Binder variants against an ArsR family transcriptional regulator

A tryptophan on a strand of this ArsR family transcriptional regulator marked the site, alongside a second tryptophan and a helix bearing acidic side chains. The 80-residue minibinder faced them with its second and third helices. All structures and binding effects here came from prediction, and none was measured in a laboratory.

Target sequence: MSNNNSMIQPLELFKVLSDPTRLKIFQILYNKESRCVGELVEILDQPQPTISRHLNHLKKLGILNCVRDGTWMWYEVANDLPEWCQNILDITYKQVSSKEKAILKSA

Starting binder: SDDEFMTEEDREVFRRRRSRPYRRFGKRLRRLYRLYKRGLISREQLVRRLGRFVRFLEQEDPEFARLVRRIAERILRLTQ

The predicted pose of the binder on its target:
């Protein structure tokens, strides 16, 4: 199989979303939100090395982009995800309770 | 109010550090305080999450971290 296609495959998407921390990272960054690692560490209340490992995993799969702005690295959901992938992420996000959404999102 | 922990001196430091991260850090502190006041997180969670944020900043910008630590201590006094 040619390795010219870098698009995420369904199994890879479901595997990455099956981790509670990675799922929450996606939920925080949904709707064109961007965060630096320090914000995610605070929101998720987990050690920075743990969060960084999850962010790198999501970046390698093309789910997140990392953009430098000044001295800080910002993470956001990639804007070039295939439509099927965006639809799955959207449906998944809609299942999050209103209380959890309030805790994870800025007002 | 959800920013009663901020002094005018604190606000001036945030204004002088105009890049996006620093403005967002001030908003992060206000959001965290608001979550506590609304009963969405416990005091234990507030203490721990403030600590993680301060620890992150101590590695990235020690001078700014000193300000944030002072603000965090003030938040904790207001929420005892």

As far as binding the target went, R20K/P21I/F53H was predicted to be detrimental. Binder R20 had paired with target D69, P21 had rested on target W72 and W74, and F53 on target E42. The mutant could not be placed reliably, leaving the cause open.

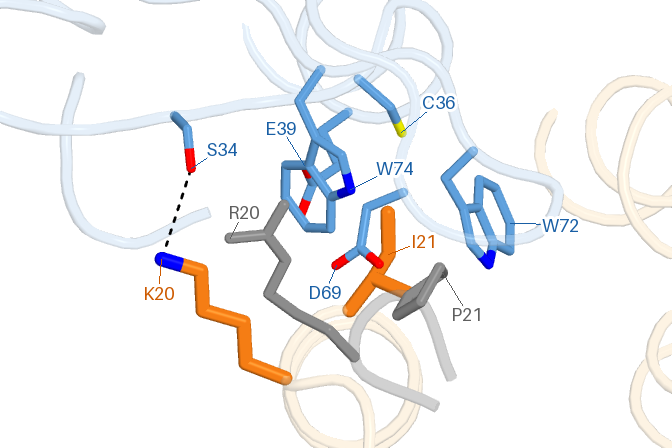
P21I and R20K near target D69, W72 and W74, with old side chains gray, new ones orange and target residues blue. Only one of the repeated predictions is pictured each time, with dashes for its possible hydrogen bonds; the discussion ignores those that don't recur across predictions.

Applied to the running best, still the starting binder, P21N/R31E/R52E was about neutral for predicted binding and was not kept. The binder shifted: N21 hydrogen-bonded to target W74 and the D69 backbone, E31 paired with target K105, and position 52 lost its salt bridge to target D45. Gains and losses may have cancelled.

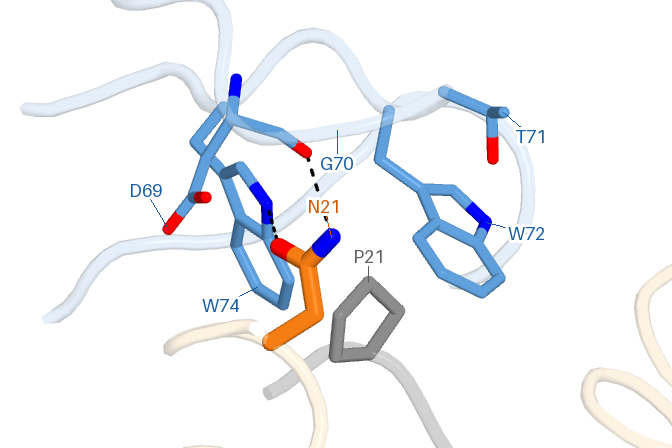
P21N beside target D69, W72 and W74.

Adding R28D/R31K/L40A was expected to weaken binding. Binder R28 had formed a salt bridge with target E42, R31 had bonded to the target's A102 backbone, and L40 had made no lasting contact. No dependable complex emerged, though an aspartate near target E42 could plausibly be repelled.

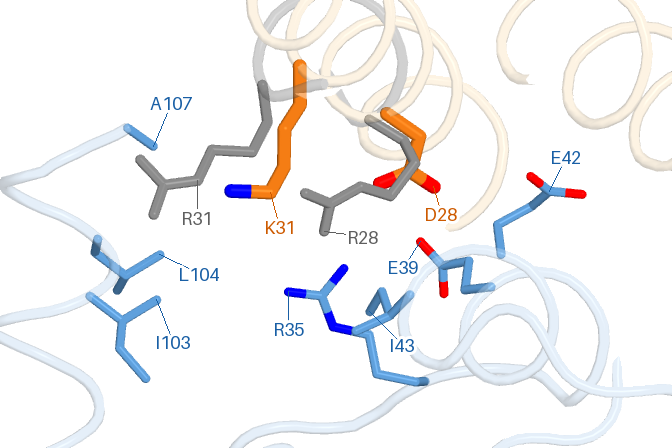
R28D and R31K near target E39, E42 and A107.

Introduced alone, R28M was a predicted improvement for binding and became the running best. The arginine, on the second helix, had paired with target E42 but sat near the positive target R35. Methionine lay against target E39 and E42 instead, suggesting that uncharged packing and relief from repulsion outweighed the lost salt bridge.

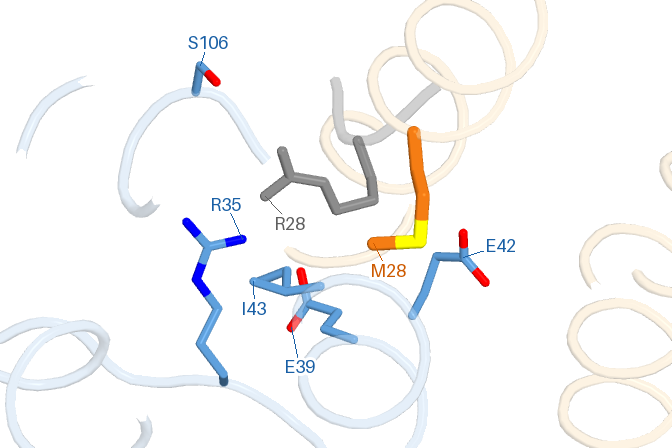
R28M among target R35, E39 and E42.

Against the target, the R20K/R24L/L32V form was predicted to perform far worse than the running best. Binder K20 still reached target S34 and W74, but L24 gave up arginine's bonds to target E39 and the S34 backbone, and the shorter V32 only grazed target E42. Either loss could have contributed.

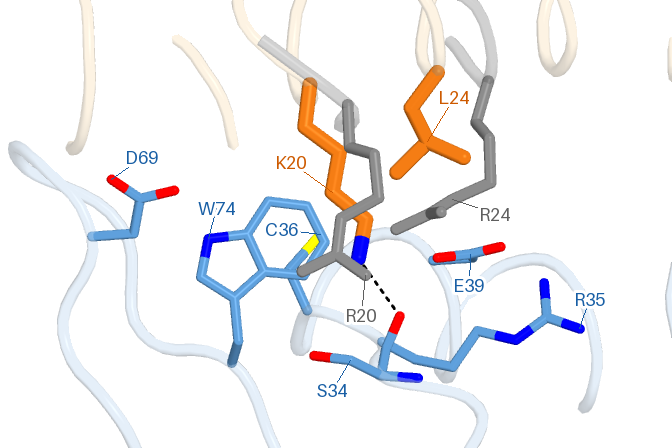
R24L and R20K near target S34, E39 and W74.

For computed binding, P21F/R24H/L35D was strongly detrimental. Binder P21 had contacted both target tryptophans and R24 had paired with target E39, while binder L35 had no regular target partner. The new arrangement was too uncertain to explain the drop.

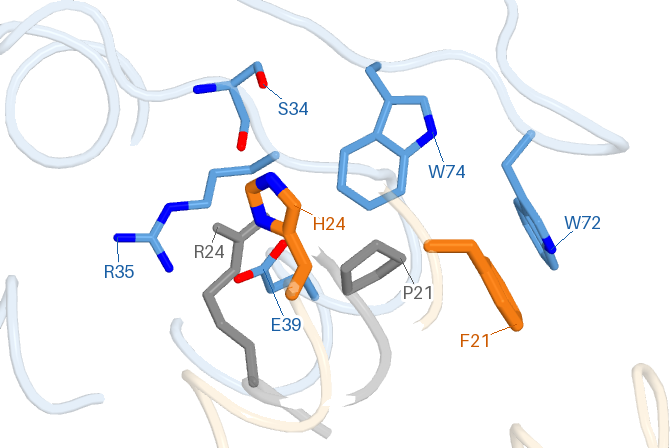
R24H and P21F near target E39, W72 and W74.

Applied to the running best, R24H/L32I/E60Q favored predicted binding and was carried forward. Binder H24 hydrogen-bonded to target E39 and stayed against W74, without arginine's charge beside target R35. Binder I32 still met target E42, and the Q60 backbone bonded to target T71. Reduced repulsion may have helped, but no change was isolated.

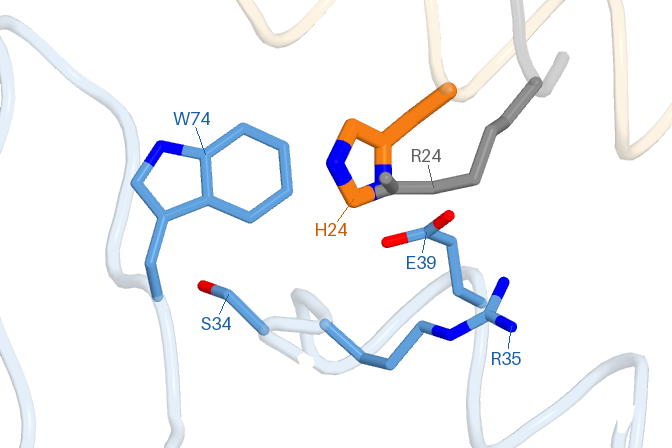
R24H beside target R35, E39 and W74.

Adding F56A/Q60F/D61E was expected to make binding much weaker. On the third helix, F56 had covered target C36, V37, G38 and W72, and alanine kept none of those contacts. Binder F60 and E61 both touched target W72, apparently without making up for the uncovered patch.

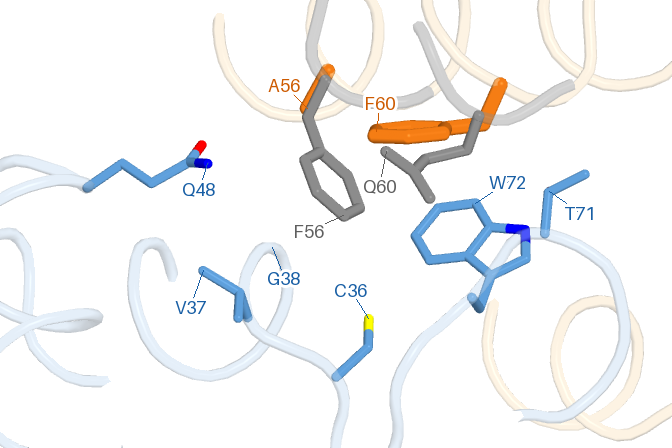
F56A and Q60F near target C36, V37, G38 and W72.

In this binder, R52M was a large setback for modelled binding. The arginine had leaned on target V41 and formed salt bridges with target E42 and D45. The mutant had no trustworthy placement, but methionine cannot form those bridges, which probably mattered here.

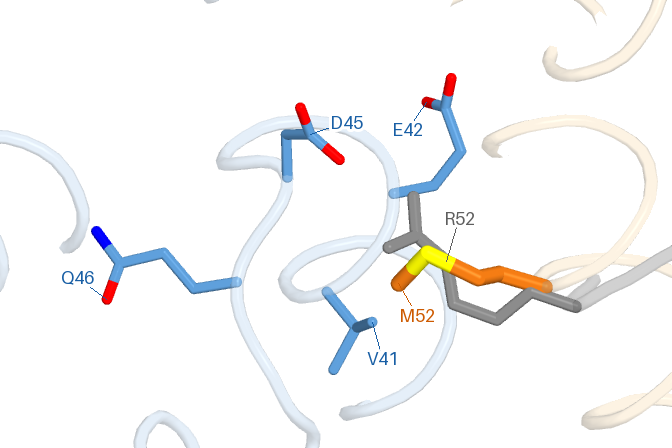
R52M near target V41, E42 and D45.

The R20Q form was predicted to bind worse than the running best. Binder R20 had hydrogen-bonded to target S34 and lain against W74, whereas glutamine held neither. A long, positive side chain may suit that aromatic ring better.

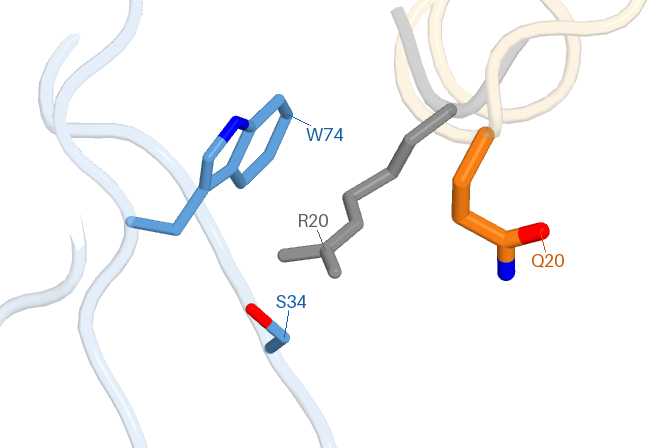
R20Q beside target S34 and W74.

As for predicted binding, R20Y was detrimental. Tyrosine reached target S34 and W74 but lacked arginine's hydrogen bond, and binder H24 lost contact with target W74. Filling the space was apparently not enough.

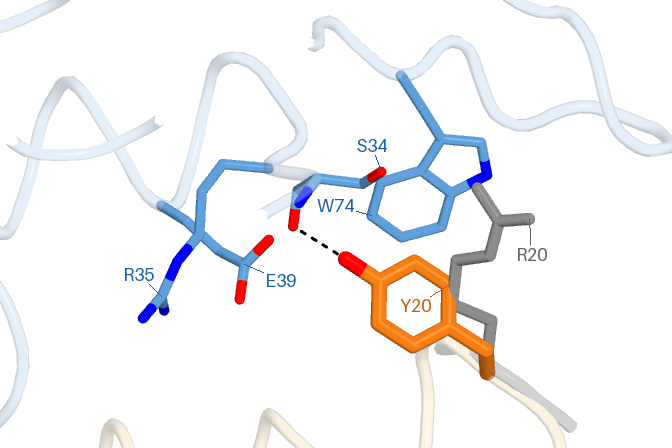
R20Y near target S34, R35 and W74.

Applied to the running best, M28R/I32R/F56H strongly disfavored computed binding. Binder M28 and I32 had rested on the target's acidic helix, and F56 on the patch around target V37. The complex was uncertain, so renewed repulsion from target R35 and a more polar ring at binder position 56 were only possible causes.

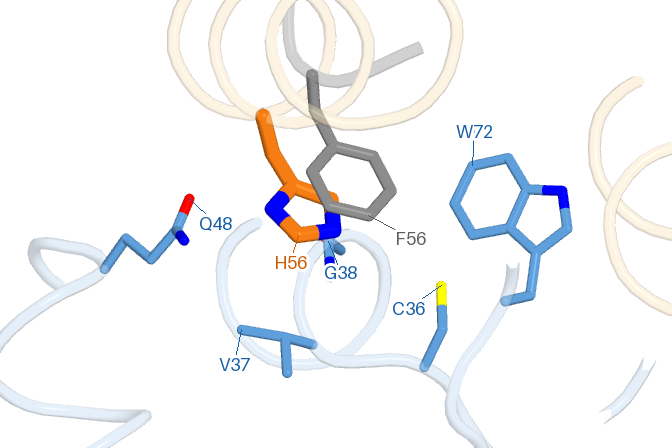
F56H near target C36, V37, G38 and W72.

Adding H24R/G26Y/K27R was expected to loosen binding. Binder R24 regained its salt bridge to target E39, along with its closeness to target R35. Binder R27 lost lysine's contact with target A107, and Y26 found no stable partner. The result fitted a cost for positive charge near target R35, without proving it.

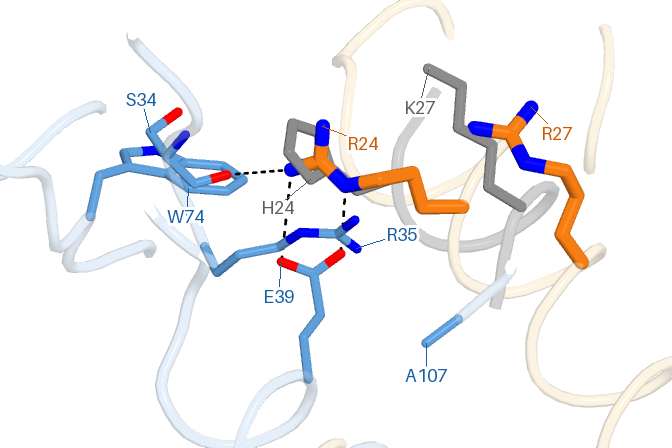
H24R and K27R near target R35, E39 and A107.

Introduced together, P21F/Q60E/L67I was a large predicted setback for binding. Binder F21 kept target W72 but lost proline's contact with W74, and E60 lacked the backbone bond to target T71. Binder position 67 stayed off the interface. Proline's compact ring may fit the tryptophan pair better.

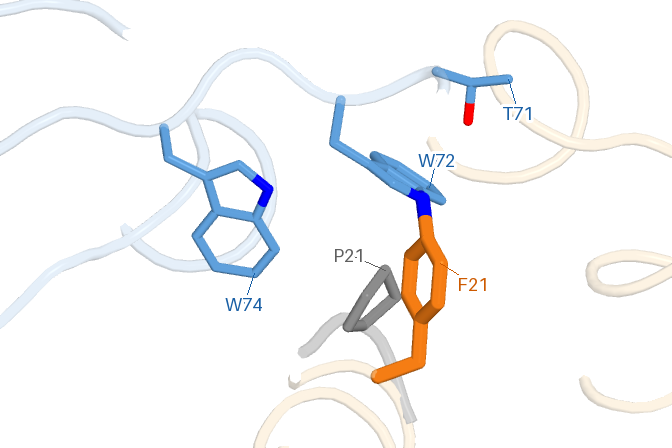
P21F beside target T71, W72 and W74.

Against the target, the P21V/I32L/F53W form performed worse than the running best in prediction. Binder V21 also lost target W74, while L32 stayed on target E42. Binder W53 pressed against target G38 and E39, where phenylalanine had only brushed G38. Their separate effects remained unresolved.

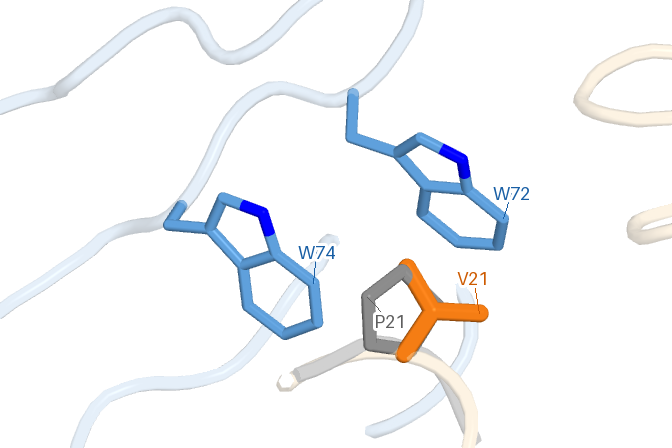
P21V beside target W72 and W74.

As far as modelled binding went, I32L/F53M/Q60E was beneficial and was kept. Binder M53 settled against target E42, while L32 retained its contact there and E60 retained those with target T71 and W72. Flexible methionine may have fitted the acidic helix better, though it was never tested alone.

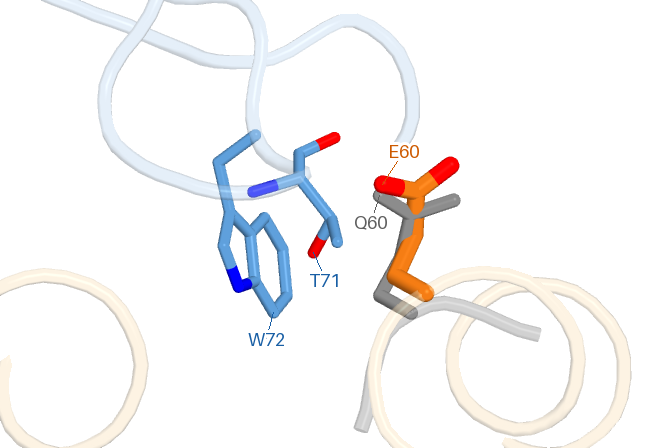
Q60E beside target T71 and W72.

That mutant was the overall best, with a confidently modelled interface and far better predicted binding than the start. Binder positions 32 and 60 had reverted, leaving R24H/R28M/F53M as the net changes.

Final binder: SDDEFMTEEDREVFRRRRSRPYRHFGKMLRRLYRLYKRGLISREQLVRRLGRMVRFLEQEDPEFARLVRRIAERILRLTQ

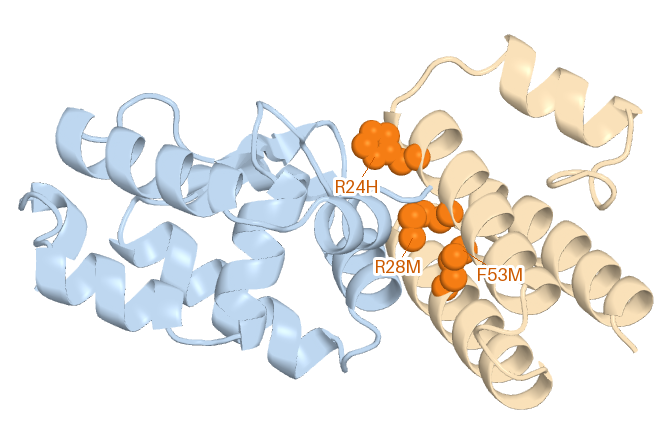
The whole final complex, with the target pale blue, the binder pale orange and side chains that differ from the start as orange spheres.

Around target W72 and W74, the predictions favored close packing by binder P21, F25 and F56, with arginine at binder position 20 spanning target S34 and W74. Glutamine and tyrosine each fell short of that arginine. Both mutants replacing F56 fared far worse, and those with larger hydrophobic residues in place of P21 lost ground, though all carried other changes. Asparagine at 21 appeared in a neutral mutant, and F25 was never varied.

Along the target's acidic helix, the favored charge depended on location. Near target R35 and E39, the predictions preferred methionine to arginine at binder position 28 and, less certainly, a hydrogen-bonding histidine at 24. Binder L32 and M53 supplied hydrophobic packing against target E42. Toward target E42 and D45, binder R52 and the unvaried R48 and R49 supplied salt bridges, and replacing R52 alone was very costly, although one shifted triple mutant tolerated glutamate there. Overall, the predictions favored keeping those arginines and the cover over the tryptophans, while avoiding positive charge directly beside target R35.